The binder covered a patch of helix, loop and strand on a ribosomal protein eL8/eL30/eS12/Gadd45 domain-containing protein from unclassified Candidatus Altiarchaeales. One side of the patch offered polar groups for hydrogen bonds, while the other presented proline and tyrosine rings on a loop.

Target sequence: MKKLTKNLDIMLKTGEALMGSNSVMKRLLTGKAKLVLFTENCPDDIKERVVYYSRLAKTPCHEIKASSLELGSMCKTQYPVSVMAIINQGDSEITELFK

Starting minibinder, 94 residues: SRERRARRRALRELRRFKRFAKDNYPDQVDSDTLMIFDWADDKLLSDDSDFIDAFLDYLRRNPFDGDDDVDREHRRMLRRLKRLLRRLKRLANQ

Every verdict on binding came from a prediction about the interface, with structures and outcomes alike computed rather than measured.

At the start, the binder's Q28, D30, D32, T33 and N62 hydrogen-bonded to the target's S21–S23 stretch, and binder S31 met target P43 and D45. The binder's M35, I36 and W39 in helix 2, with A54 and Y58 in helix 3, covered the target's Q78–P80 loop.

## Candidate 1

The swaps E3Y and I36V gave a large predicted gain. In helix 2, the smaller valine kept target P80 but released Y79, while binder M35 shifted from target S68 to P43. Hydrogen bonds to the target's S21 side chain and S23 disappeared. Position 3, in helix 1, made no steady contact in either form. The contacts did not clearly explain the gain, and both swaps entered the running best.

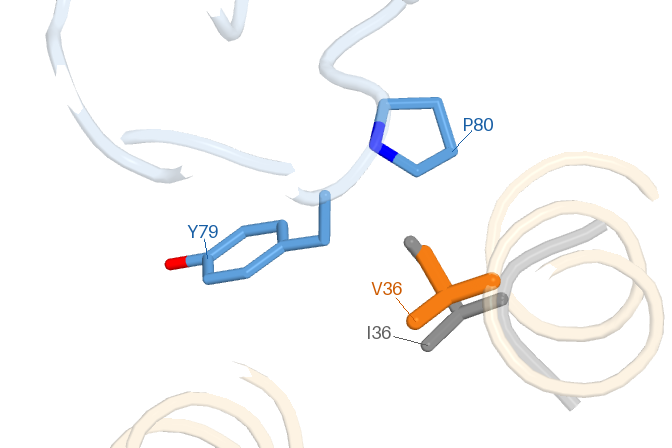
I36V beside target Y79 and P80, with the old side chain gray, the new one orange and target residues blue. The close-ups each come from a single predicted structure, whose polar contacts are dashed; some don't hold up in repeat predictions, and the text doesn't count them.

## Candidate 2

S31T with N62H left the prediction essentially unchanged, and neither was kept. Threonine retained serine's hydroxyl, its hydrogen bond to target D45 and its packing against P43. Binder loop position 62 only grazed the target either way.

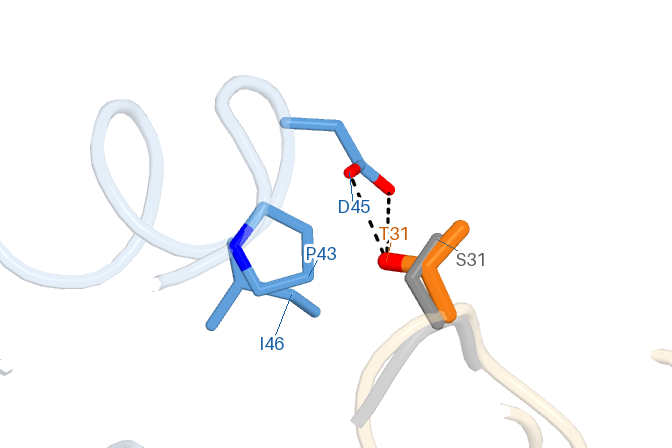
S31T beside target P43, D45 and I46.

## Candidate 3

A large predicted loss followed S31D and Y58R. The binder could not be placed reliably, so its new contacts were unknown. Aspartate may have been repelled by target D45, the serine's former partner, while arginine removed an aromatic ring that had rested on target Y79.

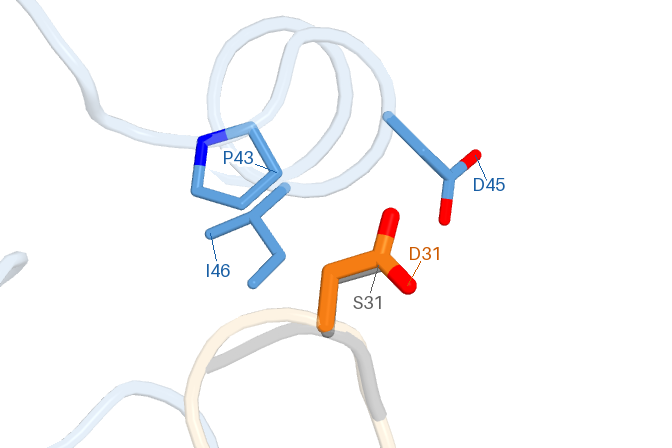
S31D near target P43, D45 and I46.

## Candidate 4

Q28S, W39V and F51Y produced a large predicted loss, with no dependable bound arrangement. Binder W39 had spanned target Q78, Y79 and P80, a surface probably too broad for valine. The other swaps, at residues that had bonded to target N22 and brushed Q78, could also have contributed.

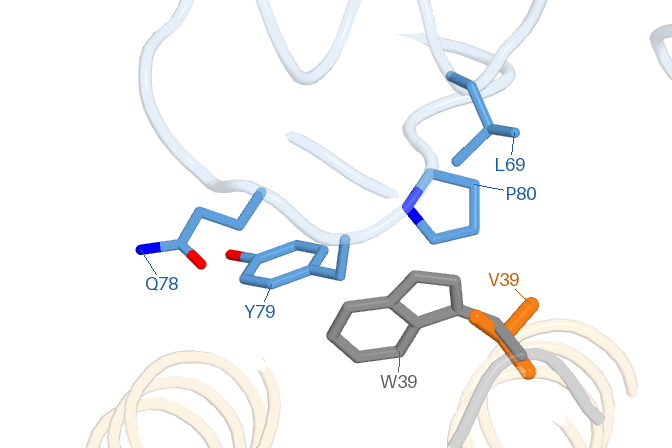
W39V laid onto the earlier design's pose, with target L69, Q78, Y79 and P80.

## Candidate 5

Combining D32K, M35K and D50E brought a large predicted loss and left the binder's placement uncertain. Binder D32 had accepted hydrogen bonds from target S21 and S82, and M35 had lain against target P43 and P80. Positively charged lysine seemed ill suited to either role. Binder D50 had been peripheral.

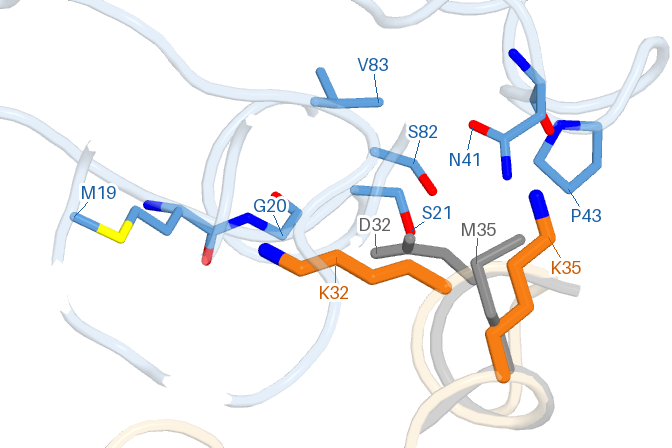
D32K and M35K laid onto the earlier design's pose, near target S21, N41, P43 and S82.

## Candidate 6

For Q28Y and S31V, the result was a large predicted loss. No trustworthy complex emerged. Valine lacked the hydroxyl that had bonded to target D45, and tyrosine may have disturbed the binder loop's backbone hydrogen bond to target N22, but the effects could not be separated.

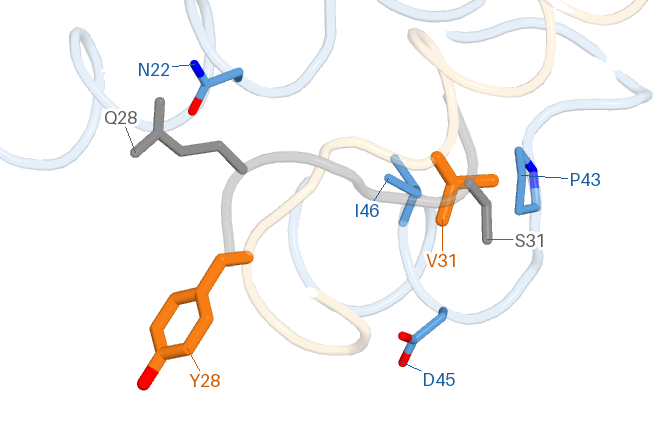
S31V and Q28Y with target N22, P43, D45 and I46.

## Candidate 7

Q28L, A54Y and Y58L led to a large predicted loss, without a reliable model of the complex. In helix 3, tyrosine may have crowded target Q78 where alanine had fitted, and leucine may have covered Y79 less well. The binder loop facing target N22 was altered too.

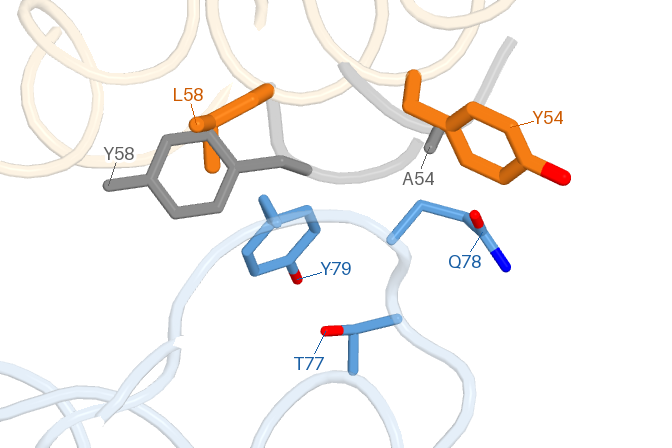
A54Y and Y58L beside target T77, Q78 and Y79.

## Candidate 8

With A54D, Y58R and N62F came a predicted loss. Binder D54 kept its contact with target Q78 and bonded to its backbone, R58 still lay against target Y79, and F62 had no steady partner. Binder W39 and D50 also gained hydrogen bonds to Q78. The cost of partly shielding new charges from water may have outweighed these bonds.

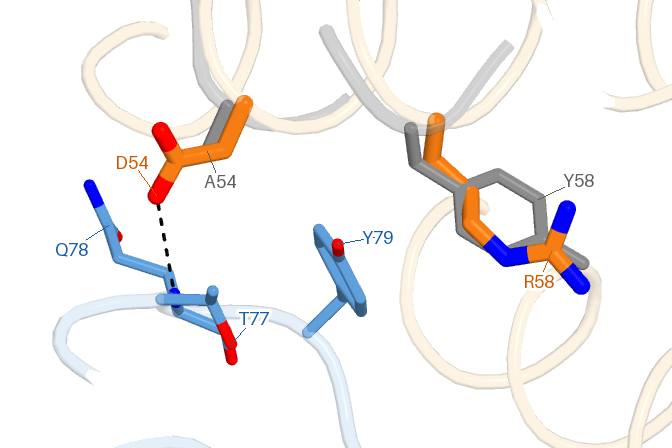
A54D and Y58R beside target T77, Q78 and Y79.

## Candidate 9

Q28T, D32Y and W39F returned a predicted loss. Binder Y32 spread over target G20, S21 and P80–S82, trading aspartate's hydrogen bonds for one to the P80 backbone. Binder T28 lost target N22, F39 exchanged target Q78 for L69, and V36 left P80. Broader packing at position 32 and a new salt bridge from binder D65 to target K26 apparently did not compensate.

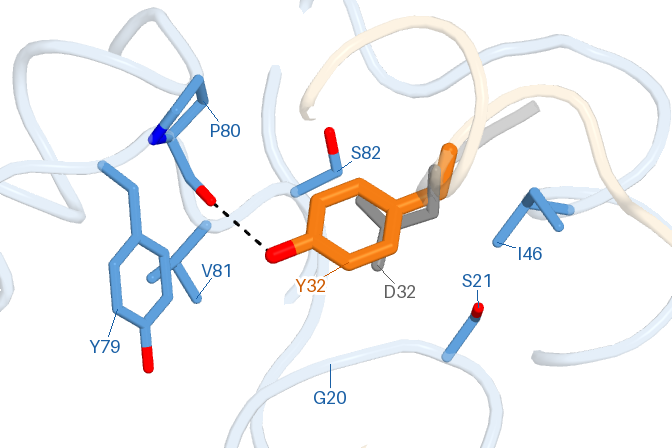
D32Y among target G20, S21, I46 and Y79–S82.

## Candidate 10

The swaps Q28V, D30E and M35Y incurred a large predicted loss. Binder D30 had bonded to target S21 and touched I46. The longer glutamate formed a salt bridge with target R49 but approached D45, probably at a cost in charge repulsion. Binder Y35 left target P80 for N41 and S68, and V28 lost the bond to N22.

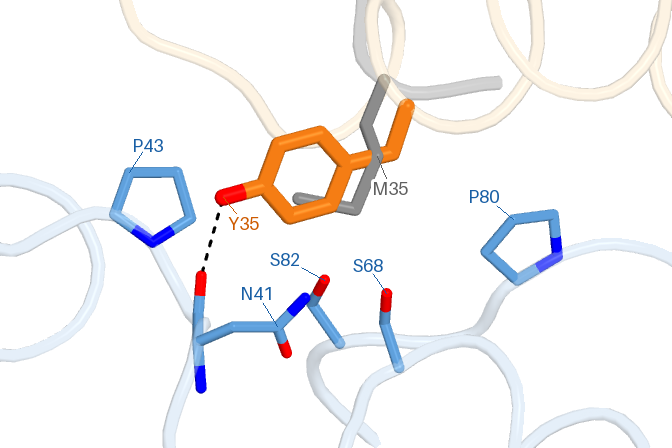
M35Y with target N41, P43, S68 and P80.

## Candidate 11

Pairing S31K with M35L gave a predicted loss. Lysine stayed against target P43 without bonding to D45. Branched leucine only skimmed the target, suggesting that methionine's flexible reach better suited the space between P43 and P80. Contacts gained elsewhere, including binder V36 on target Y79, did not offset the changes.

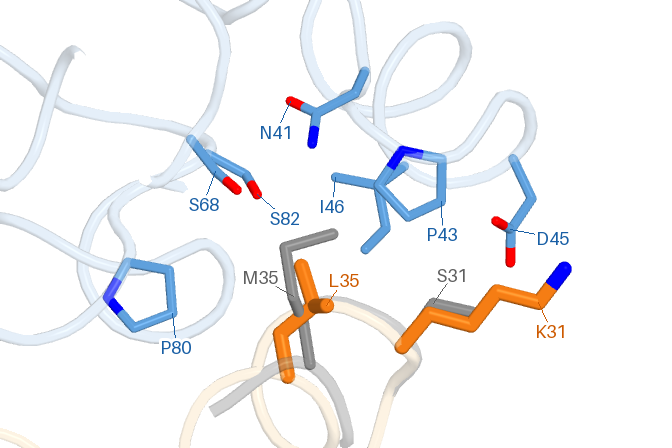
M35L and S31K near target P43, D45, S68 and P80.

## Candidate 12

Q28N and A54E resulted in a large predicted loss. Glutamate extended alanine's contact across target T77–Y79 and bonded to the Q78 backbone, while the shortened binder residue 28 lost target N22. Either the loosened loop or the new charge could have been responsible.

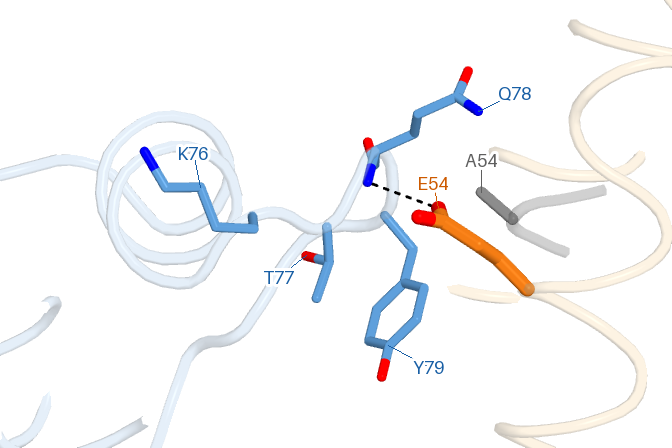
A54E beside target K76, T77, Q78 and Y79.

## Candidate 13

A large predicted loss accompanied V36L, Y58H and N62F, and the binding geometry was unresolved. Binder V36 and Y58 had covered target P80 and Y79 respectively, so enlarging one and shrinking the other may have spoiled the fit. Binder N62 had made only glancing contact.

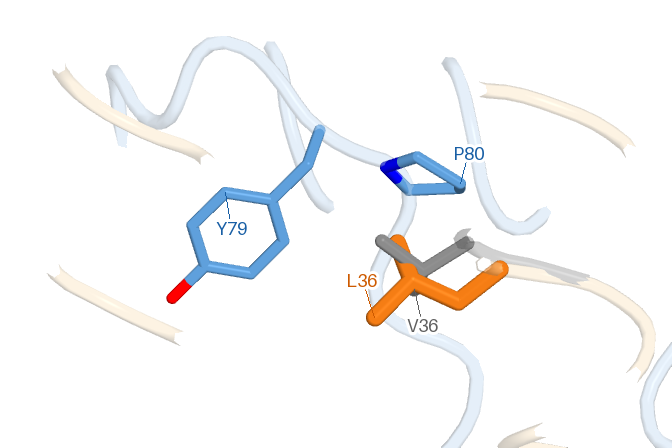
V36L beside target Y79 and P80.

## Candidate 14

D30H, W39M and Y58I together yielded a large predicted loss. With no credible placement, only the old contacts offered an explanation. The swaps removed the carboxylate bonded to target S21 and two aromatic side chains lying on the target's Q78–P80 loop, plausibly weakening both sides of the interface.

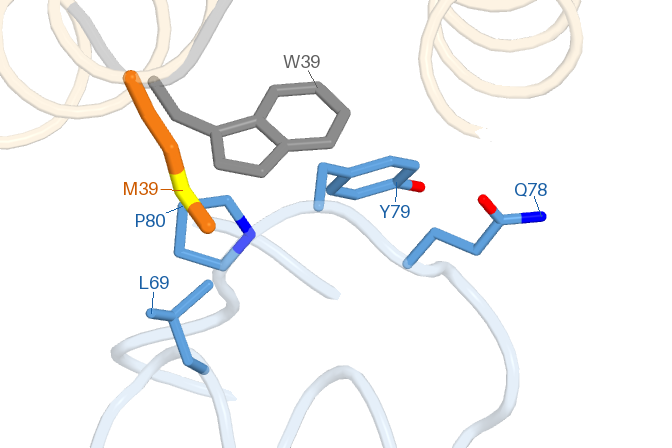
W39M laid onto the earlier design's pose, with target L69, Q78, Y79 and P80.

## Candidate 15

D27G with D32S registered a predicted loss. Serine bonded to target S21 but lacked aspartate's bonds to the S21 backbone and S82, along with its packing against I46. It was probably too short to replace that network, although glycine, which gave up a faint contact with target N22, may also have loosened the binder loop.

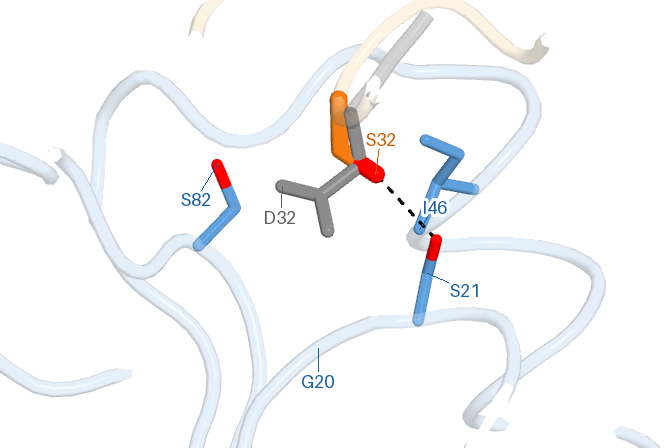
D32S with target G20, S21, I46 and S82.

## Candidate 16

S31G, T33V and H74L produced a predicted gain. Glycine gave up the bond to target D45 and most contact with P43. Binder D30 gained a salt bridge to target R49, and D32 exchanged its bond to target S82 for another to S21. Removing a side chain may have let these neighbours settle differently. Binder V33 still only brushed target N22, and position 74 in helix 4 had no steady contact. No swap was isolated, and all three joined the running best.

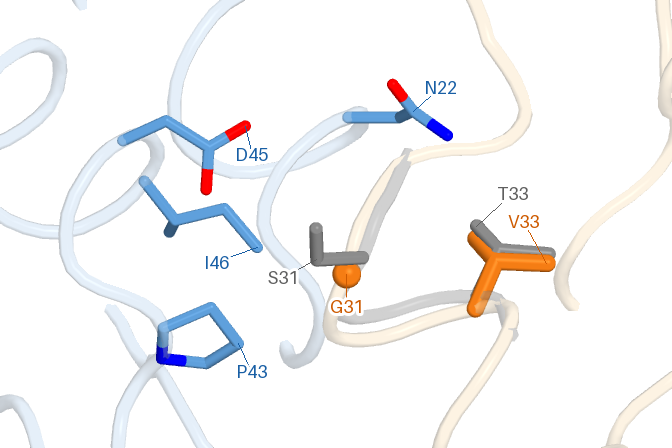
S31G and T33V near target N22, P43, D45 and I46.

## Candidate 17

Against the new running best, Q28S, D30E and D32S showed a large predicted loss. The binder had no reliable position. The original residues had engaged target S21, N22, I46 and R49, so polarity alone seemed insufficient without suitable side-chain lengths.

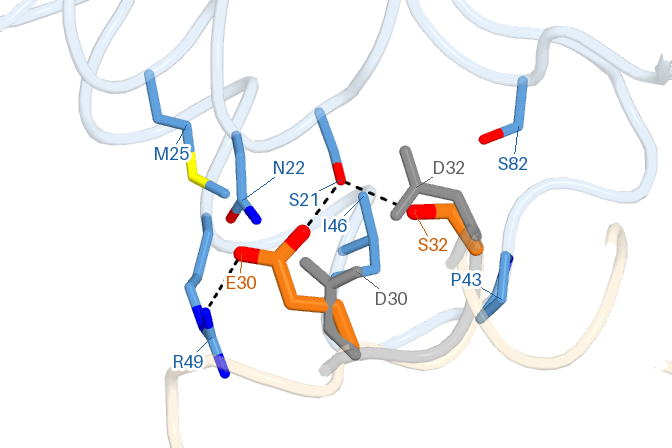
D32S and D30E with target S21, N22, I46 and R49.

## Candidate 18

The outcome of V33I, W39Y and R61D was a large predicted loss. Tyrosine retained tryptophan's partners and added target L69 and a bond to the Q78 backbone. Binder positions 33 and 61 remained marginal, despite the charge reversal at 61 in helix 3. The contacts did not explain this result.

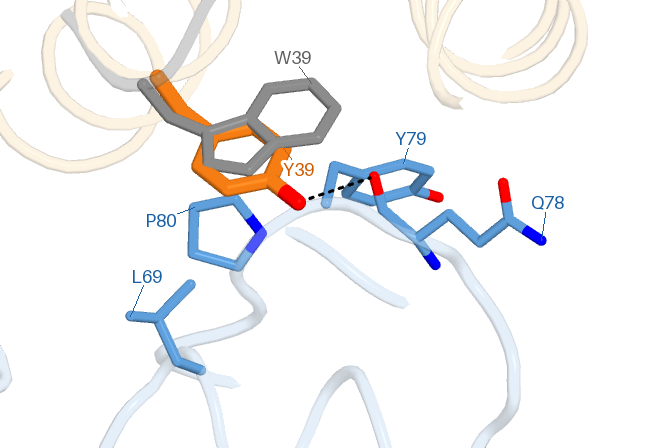
W39Y beside target L69, Q78, Y79 and P80.

## What the predictions favored

Candidate 16 was the overall best, carrying E3Y, S31G, T33V, I36V and H74L for a large predicted gain over the start.

Final sequence: SRYRRARRRALRELRRFKRFAKDNYPDQVDGDVLMVFDWADDKLLSDDSDFIDAFLDYLRRNPFDGDDDVDRELRRMLRRLKRLLRRLKRLANQ

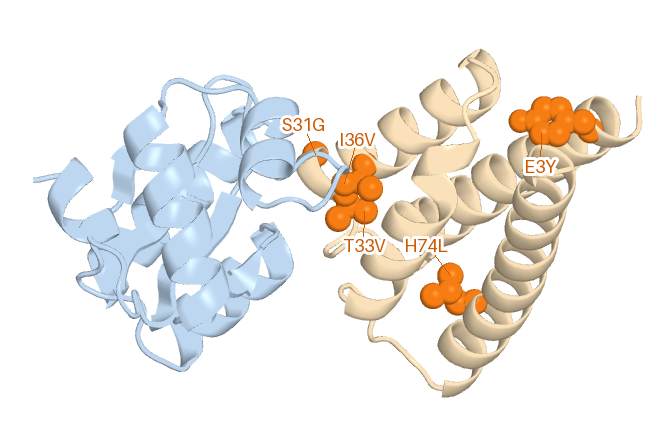
The final complex, with the target pale blue, the binder pale orange and side chains that differ from the start as orange spheres.

The confidently modelled final interface had two parts. In the polar part, the predictions favored binder Q28, with its backbone hydrogen bond to target N22, and short acidic side chains at 30 and 32. Both aspartates engaged target S21 and I46, and D30 also paired with R49. Between them, small uncharged residues suited position 31, and the bond to target D45 proved dispensable.

In the packing part, the predictions favored flexible methionine at binder position 35 against target P43 and P80, compact valine at 36 on P80, and broad tryptophan at 39 across Q78–P80. Small A54 and aromatic Y58 completed the binder's cover of target Q78 and Y79.

The changes to avoid were replacing Q28, either aspartate, M35, W39 or Y58, putting a charge at 31, and adding bulk or charge at 54. Each appeared only in candidates with predicted losses, though always alongside other swaps. Several of those candidates gained hydrogen bonds or packing, so the predictions favored preserving the fit of both parts over simply adding contacts.